Biochemist: The target is the PH domain of human 1-phosphatidylinositol 4,5-bisphosphate phosphodiesterase gamma-2.

Its sequence is: RALELGTVMTVFSFRKSTPERRTVQVIMETRQVAWSKTADKIEGFLDIMEIKEIRPGKNSKDFERAKAVRQKEDCCFTILYGTQFVLSTLSLAADSKEDAVNWLSGLKILHQ

The starting minibinder is: QDEELSREEARLFWRLLRAALRAFRRRNGGSSDASFERFLRRFFARRYSSPSHRRLVERFLRRLRAQ

The two are predicted to dock like this:
Amino acid sequence: RALELGTVMTVFSFRKSTPERRTVQVIMETRQVAWSKTADKIEGFLDIMEIKEIRPGKNSKDFERAKAVRQKEDCCFTILYGTQFVLSTLSLAADSKEDAVNWLSGLKILHQ
Amino acid sequence: QDEELSREEARLFWRLLRAALRAFRRRNGGSSDASFERFLRRFFARRYSSPSHRRLVERFLRRLRAQ
């Protein structure tokens, strides 16, 4: 699947003033999403079974703080994930609508 | 040049491997550690192929076998 090969996307964080480029990929065998700077050095991961919601568009604090004016709404989405005690967000802007749609649909299927 | 993982990078990768094992066991009924070893050696190691990552995978597998 294309999600396993990885997609370079822009990560927005309410805690950081500058959006950053990361390679985001799915590990199918373990149902994880991992992201890394430019090589195989991961900077974070989430368990797909811990996803609570996937919001299309710029509907998160991460996007509001950064005022992601350069990115188009239909290229953006936010993954809300975590345990009942700790919830986190991963707010992403793909380089194309096609990539965003593939990720939204692919993650929805994998979450089931 | 990017062969060496920092201490923090290595810890995060180790946490990824531990979370992967737990997820793999949930999906496969909890008894298929040999299948998880095959996954790490054949598929996962290709994705994270630097010498530092490979050493961590082998160390992880040695600890898994010792349990």
């Amino acid at each position: 699947r294309a999600l396993e090969l990885g997609t370079v996307m822009t990560v927005f964080s309410f805690r950081k003033s500058t959006p950053e480029r990361r390679t985001v990929q799915v590990i199918m065998e373990t149902r994880q999403v991992a992201w890394s700077k430019t090589a195989d050095k991961i900077e974070g991961f989430l368990d797909i079974m811990e996803i609570k919601e996937i919001r299309p568009g710029k509907n998160s604090k991460d996007f509001e703080r950064a005022k992601a004016v350069r990115q188009k709404e239909d290229c953006c989405f936010t993954i809300l994930y975590g345990t009942q005690f700790v919830l986190s967000t991963l707010s992403l802007a793909a380089d194309s609508k096609e990539d965003a749609v593939n990720w939204l649909s692919g993650l929805k299927i994998l979450h089931q | 040049q990017d062969e060496e993982l920092s201490r923090e990078e290595a810890r995060l990768f180790w946490r990824l491997l531990r979370a992967a094992l737990r997820a793999f066991r949930r999906r496969n009924g909890g008894s298929s550690d040999a299948s998880f070893e095959r996954f790490l050696r054949r598929f996962f190691a290709r994705r994270y192929s630097s010498p530092s990552h490979r050493r961590l995978v082998e160390r992880f597998l040695r600890r898994l076998r010792a349990q």

Structural biologist: The structures, and every verdict on whether binding rises, falls or holds, are computed rather than measured.

Biochemist: How does R26W affect the binder compared with the starting design?

Structural biologist: It probably underperforms the start. R26, on the binder's first helix, forms a salt bridge with target D47, which neutral tryptophan cannot do. That may explain the loss, but the mutant cannot be placed reliably on the target, so its contacts are unknown.

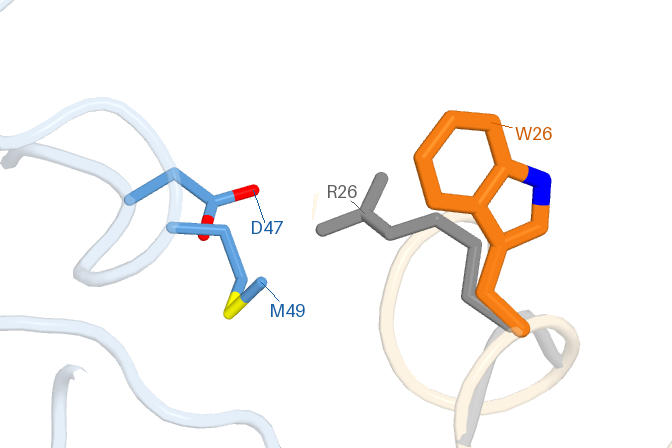
R26W is laid onto the earlier design's pose, with the old side chain gray, the new one orange, and target D47 and M49 blue. Here and below, any dashes link polar atoms that lie close in one sampled model; the text goes by what most predictions agree on, which may be fewer bonds.

Biochemist: Suppose L16F/A19S were present. Would this become a poorer binder?

Structural biologist: No, it is predicted to be a better one. In the first helix, L16 rests against target I42 and F45; phenylalanine keeps both and also reaches I27 and A34 on the target's strands. Binder S19 retains alanine's contact with target F45 and adds a hydrogen bond to Q32. Fuller hydrophobic packing and the new polar bond could both help, so neither substitution gets sole credit. Both carry forward.

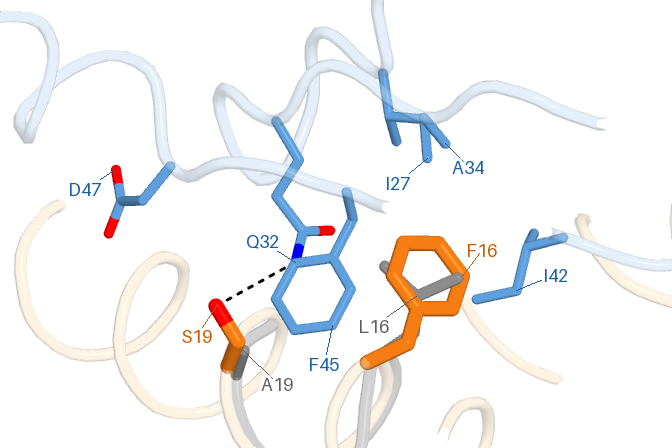
L16F/A19S is shown with target I27, Q32, A34, I42, F45 and D47.

Biochemist: Does adding A20M render the binder less effective?

Structural biologist: No, it is expected to be far more effective. Alanine at this first-helix position touches target T30, whereas methionine reaches I27. Its long, flexible side chain plausibly fills hydrophobic space beside binder F16. Elsewhere, binder R47 and Y48 gain a salt bridge and a backbone hydrogen bond, respectively, to target D40, although binder L12 and R15 lose their packing against target F45. A20M joins the best design so far.

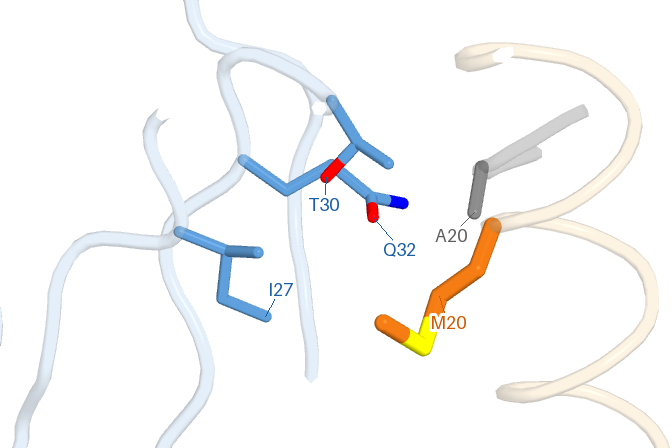
A20M is shown with target I27, T30 and Q32.

Biochemist: What does L12F do to predicted binding?

Structural biologist: Decline. L12, in the binder's first helix, lies against target I42 and E43, and phenylalanine extends that to G44 and F45. However, binder F13 loses target I42, and binder R47 loses its salt bridge. The ring may gain its contacts at the expense of the surrounding fit, and leucine stays.

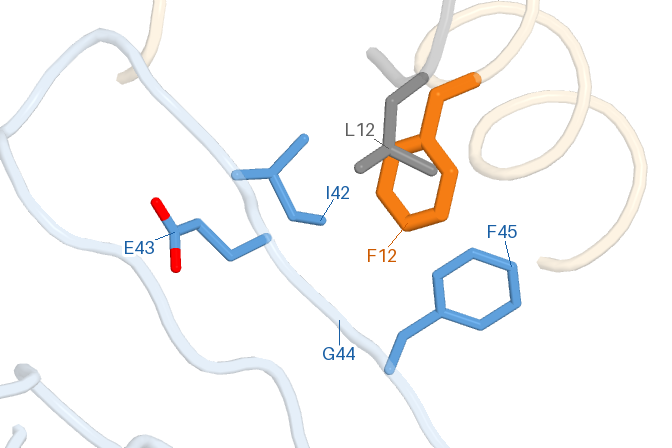
L12F is shown with target I42, E43, G44 and F45.

Biochemist: Assess whether A23G damages binding.

Structural biologist: It does; modelled binding suffers. The methyl group of binder A23 sits against T30 in a target loop, while glycine only grazes E29 and T30. Removing that small contact, and perhaps loosening the first helix with a flexible residue, could account for the drop.

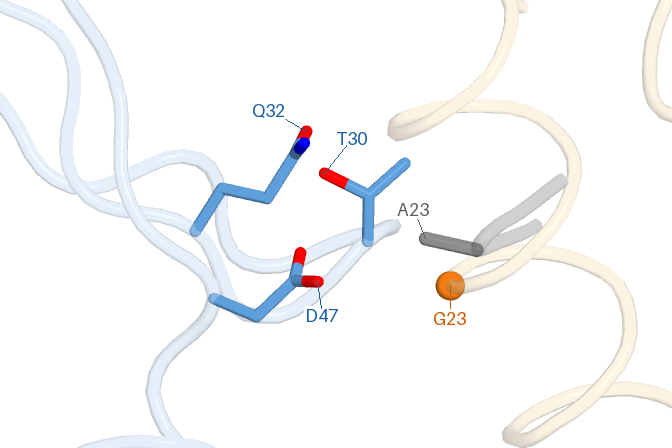
A23G is shown with target T30, Q32 and D47.

Biochemist: How does Q1N/R47H compare with the best design so far?

Structural biologist: It probably matches it. Binder position 1 has no lasting target contact either way. At loop position 47, histidine keeps arginine's hydrogen bond to target Q25 but gives up the salt bridge to D40. That bridge seems dispensable here, though new contacts from binder E3 and L5 to target K41 might compensate. Neither substitution is kept.

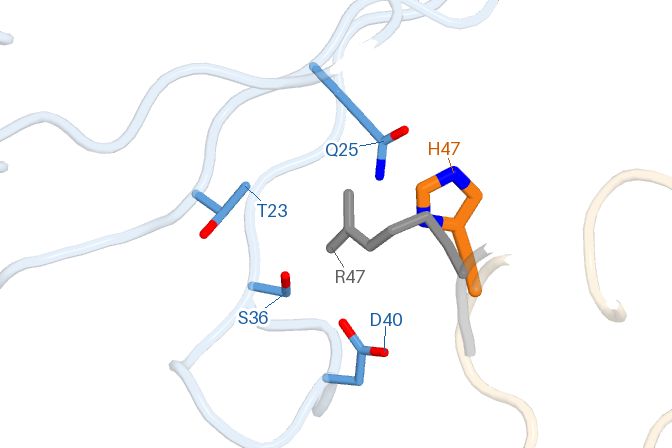
R47H is shown with target T23, Q25, S36 and D40.

Biochemist: Would F16M make it a poorer binder?

Structural biologist: Yes, a far poorer one, by prediction. Binder F16 spans target I27, A34, I42 and F45. Methionine holds only I42 and F45, much as the original leucine does. This suggests that hydrophobicity alone is insufficient, and that a broad ring is better shaped to cover the patch.

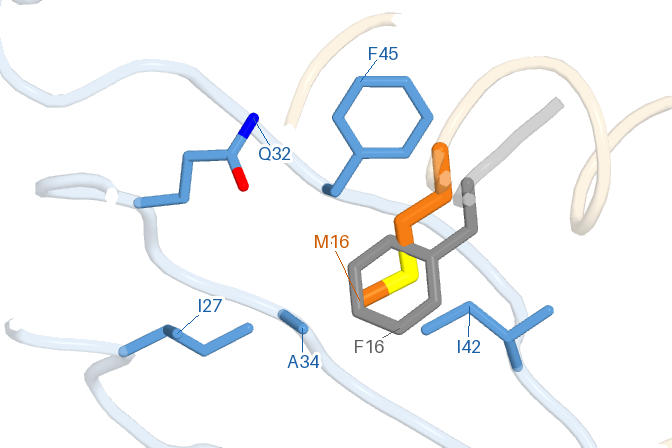
F16M is shown with target I27, Q32, A34, I42 and F45.

Biochemist: Is the F16H/S35D mutant less effective at binding?

Structural biologist: Yes, it is computed to be much less effective. Histidine also keeps target I42 and F45 while losing I27 and A34. Position 35, in the binder's second helix, has no persistent target contact before or after. The smaller, more polar ring at 16 is the likelier cause, although S35D is not assessed alone.

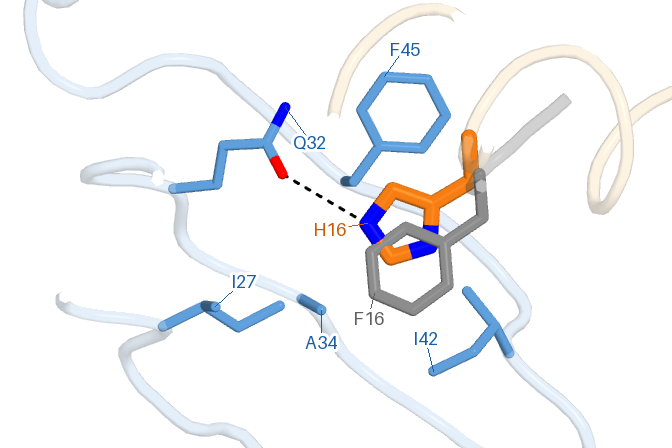
F16H is shown with target I27, Q32, A34, I42 and F45.

Biochemist: Sum up the consequence of S19V for binding.

Structural biologist: A steep predicted decline. Binder S19 hydrogen-bonds to target Q32 while touching F45. Valine has no hydroxyl, and its branched side chain is bulkier and not well suited to a helix. No dependable bound arrangement emerges for this mutant, so lost bonding and crowding are only possible explanations.

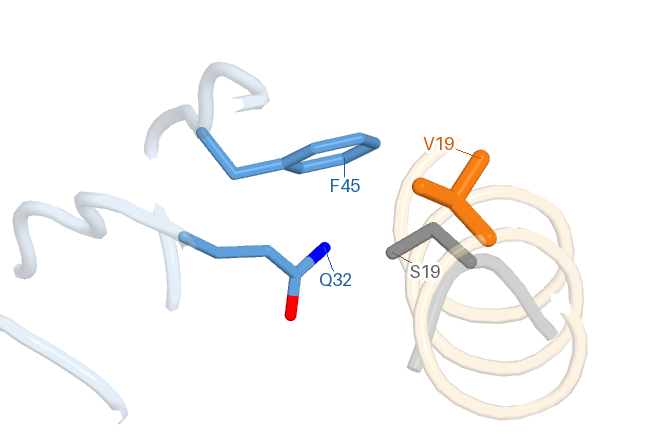
S19V is shown with target Q32 and F45.

Biochemist: Does F13D damage binding?

Structural biologist: It does; predicted binding suffers badly. F13, on the binder's first helix, leans on target I42, which aspartate scarcely reaches. The salt bridge and backbone hydrogen bond from binder R47 and Y48 to target D40 also disappear. A short, charged side chain is presumably a poor cover for a hydrophobic isoleucine.

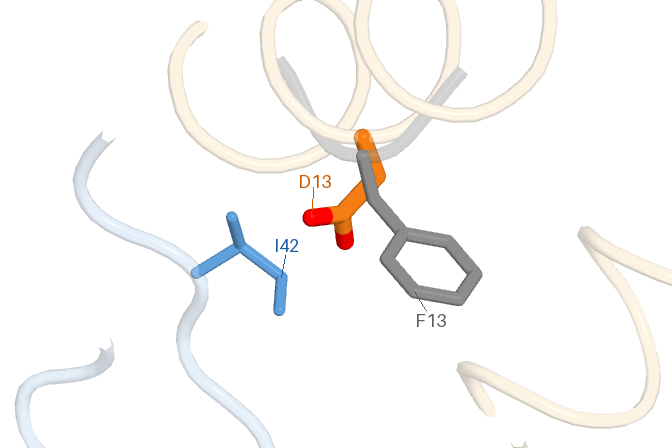
F13D is shown with target I42.

Biochemist: Evaluate E9L against the best design so far.

Structural biologist: It probably underperforms by a wide margin. E9, early in the binder's first helix, lies along target K41 and forms a salt bridge with it. Leucine only brushes K41 and I42. With both the charge pairing and the packing gone, this spot appears to suit an acid better than a hydrophobic side chain.

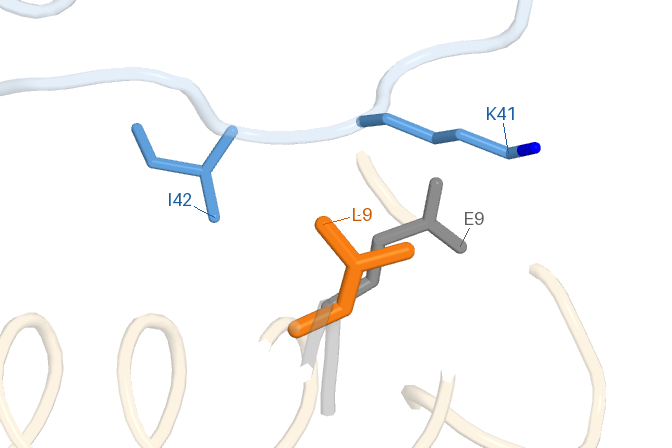
E9L is shown with target K41 and I42.

Biochemist: Suppose the binder carried E4Q/F39K. Would it bind more poorly?

Structural biologist: Yes, that is the prediction. F39, on the binder's second helix, contacts target I27, E29 and T30, whereas lysine finds no stable partner. Binder M20 also moves from target I27 to T30. Binder loop position 4 only skims target K41 in either form, so losing the ring is the more plausible cause, though the two substitutions are not separated.

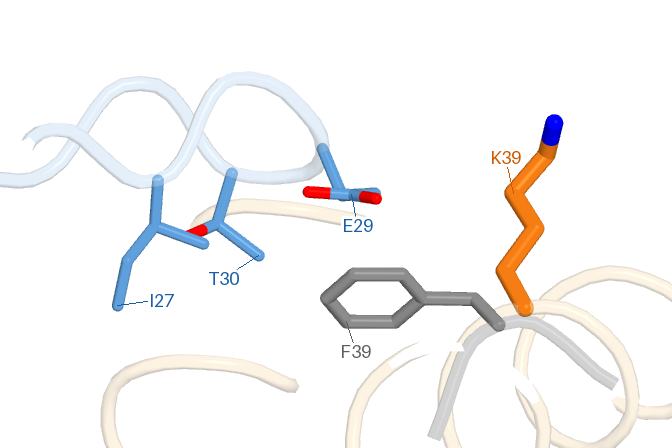
F39K is shown with target I27, E29 and T30.

Biochemist: Does M20Y/N28H make the binder less effective?

Structural biologist: Yes, far less effective in the predictions. Binder M20 nestles against target I27, while N28, further along the same helix, hardly meets target E29. A rigid tyrosine may not fit where methionine can bend. But the mutant's placement is too uncertain to read contacts from, and either substitution could contribute.

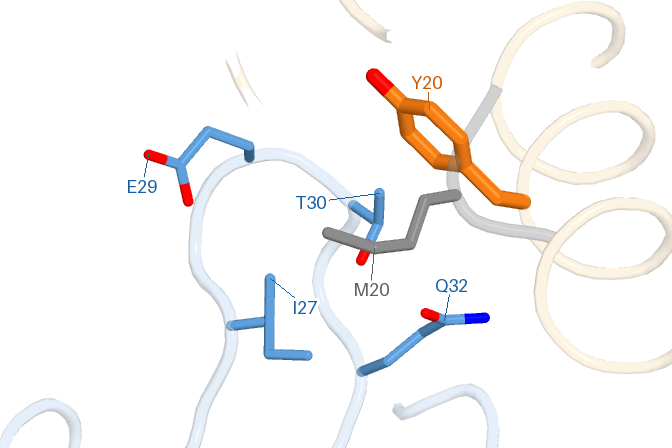
M20Y is shown with target I27, E29, T30 and Q32.

Biochemist: Briefly, what is the consequence of F39H?

Structural biologist: A large decline in computed binding. Histidine retains target E29 but loses phenylalanine's contacts with I27 and T30. Together with the lysine mutant, this suggests that binder position 39 needs a nonpolar surface reaching target I27, which a polar ring does not supply.

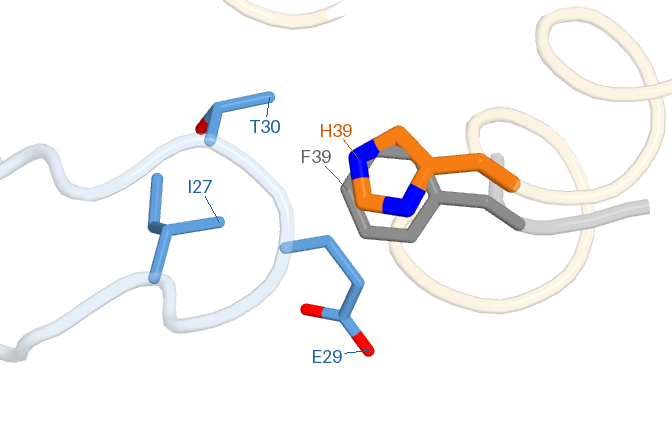
F39H is shown with target I27, E29 and T30.

Biochemist: Assess whether R47E harms binding.

Structural biologist: It does; binding is expected to weaken. Arginine's hydrogen bond to target Q25 and salt bridge to D40 give way to glancing contacts with Q25, A39 and D40. Binder Y48 also loses its backbone bond to target D40. Since the histidine mutant tolerates losing the bridge, repulsion from D40 or the missing Q25 bond may be what matters.

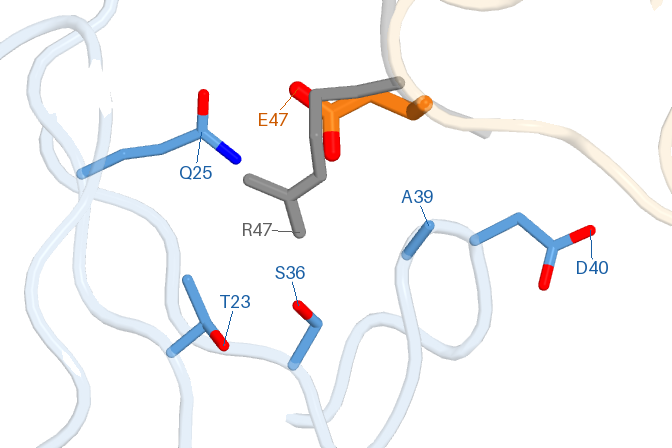
R47E is shown with target T23, Q25, S36, A39 and D40.

Biochemist: How does F43H fare against the best design so far?

Structural biologist: It probably falls short. F43, in the binder's second helix, covers target Q25 and I27; histidine keeps only I27. Binder R47 and Y48 also lose bonds to target D40. The larger, less polar phenylalanine may both shield the target strand and steady the binder's nearby loop.

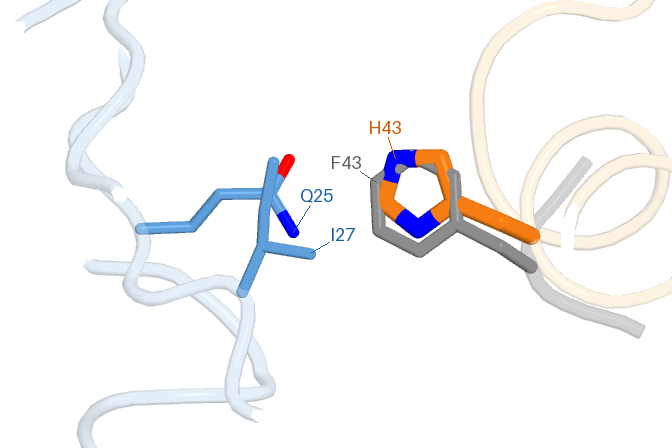
F43H is shown with target Q25 and I27.

Biochemist: With F24R/F43I, would it be a poorer binder?

Structural biologist: Yes, a much poorer one, as modelled. Position 24, in the binder's first helix, has only marginal contact with the target loop around E29, before and after. Isoleucine at 43 loses the hold on target Q25 and I27. The binder also shifts, taking its M20 and F39 off target I27 and its F13 off target I42. That widespread disruption likely explains the loss, but it cannot be assigned to one substitution.

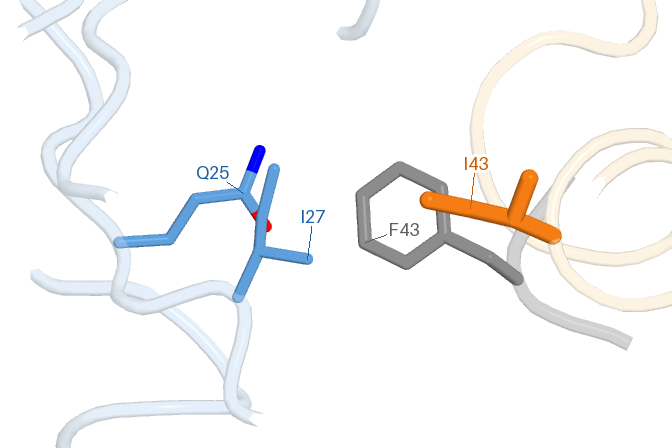
F43I is shown with target Q25 and I27.

Biochemist: Does R15E render the binder less effective?

Structural biologist: No; it is predicted to be about equally effective. Arginine and glutamate at this first-helix position both make only slight contact with target F45, which may be why reversing the charge matters so little. R15 stays.

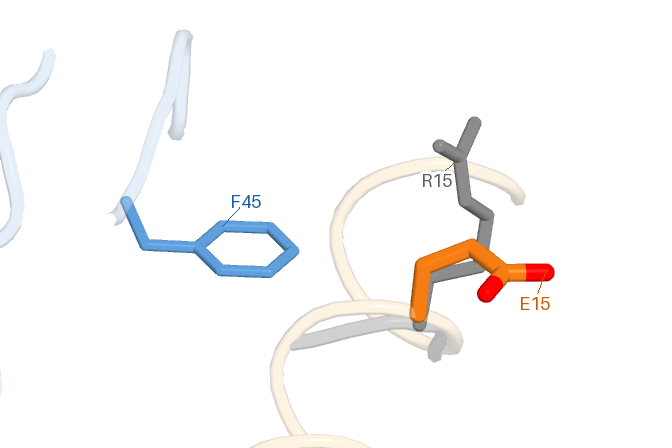
R15E is shown with target F45.

Biochemist: Which design is best overall?

Structural biologist: The one carrying L16F/A19S/M20 in place of the starting L16, A19 and A20, that is, L16F/A19S/A20M. It is predicted to bind far better than the start, and its interface is modelled with confidence.

Its sequence is: QDEELSREEARLFWRFLRSMLRAFRRRNGGSSDASFERFLRRFFARRYSSPSHRRLVERFLRRLRAQ

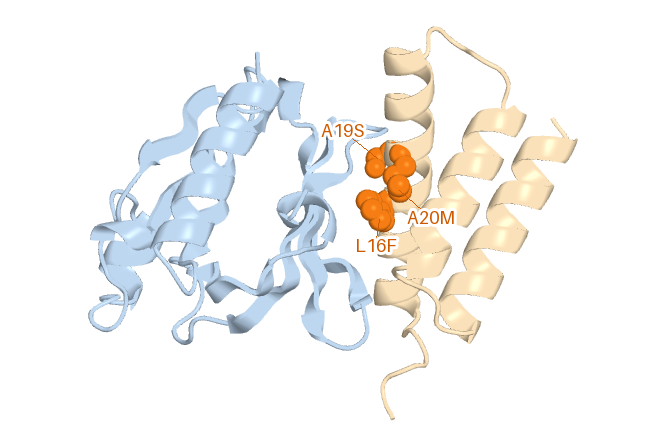
The whole complex shows the target in pale blue and the binder in pale orange, with the L16F/A19S/A20M side chains as orange spheres.

Biochemist: What does this target want from a binder?

Structural biologist: The predictions favor a closely fitted hydrophobic cover over target I27, A34, I42 and F45. The binder supplies it with phenylalanine at 16, flexible methionine at 20, and more phenylalanines at 13, 39 and 43. Small binder residues suit the neighboring positions: serine at 19 to hydrogen-bond with target Q32, and alanine at 23 against target T30.

Around that patch, they favor complementary polar groups: binder E9 for target K41, binder R26 for target D47, and arginine or histidine at 47 to bond with target Q25. Binder position 15 tolerates either charge. They argue against polar or charged replacements for those phenylalanines, an acid facing target D40, glycine at 23, and added bulk at 12, 19 or possibly 20, since touching more of the target does not by itself improve predicted binding.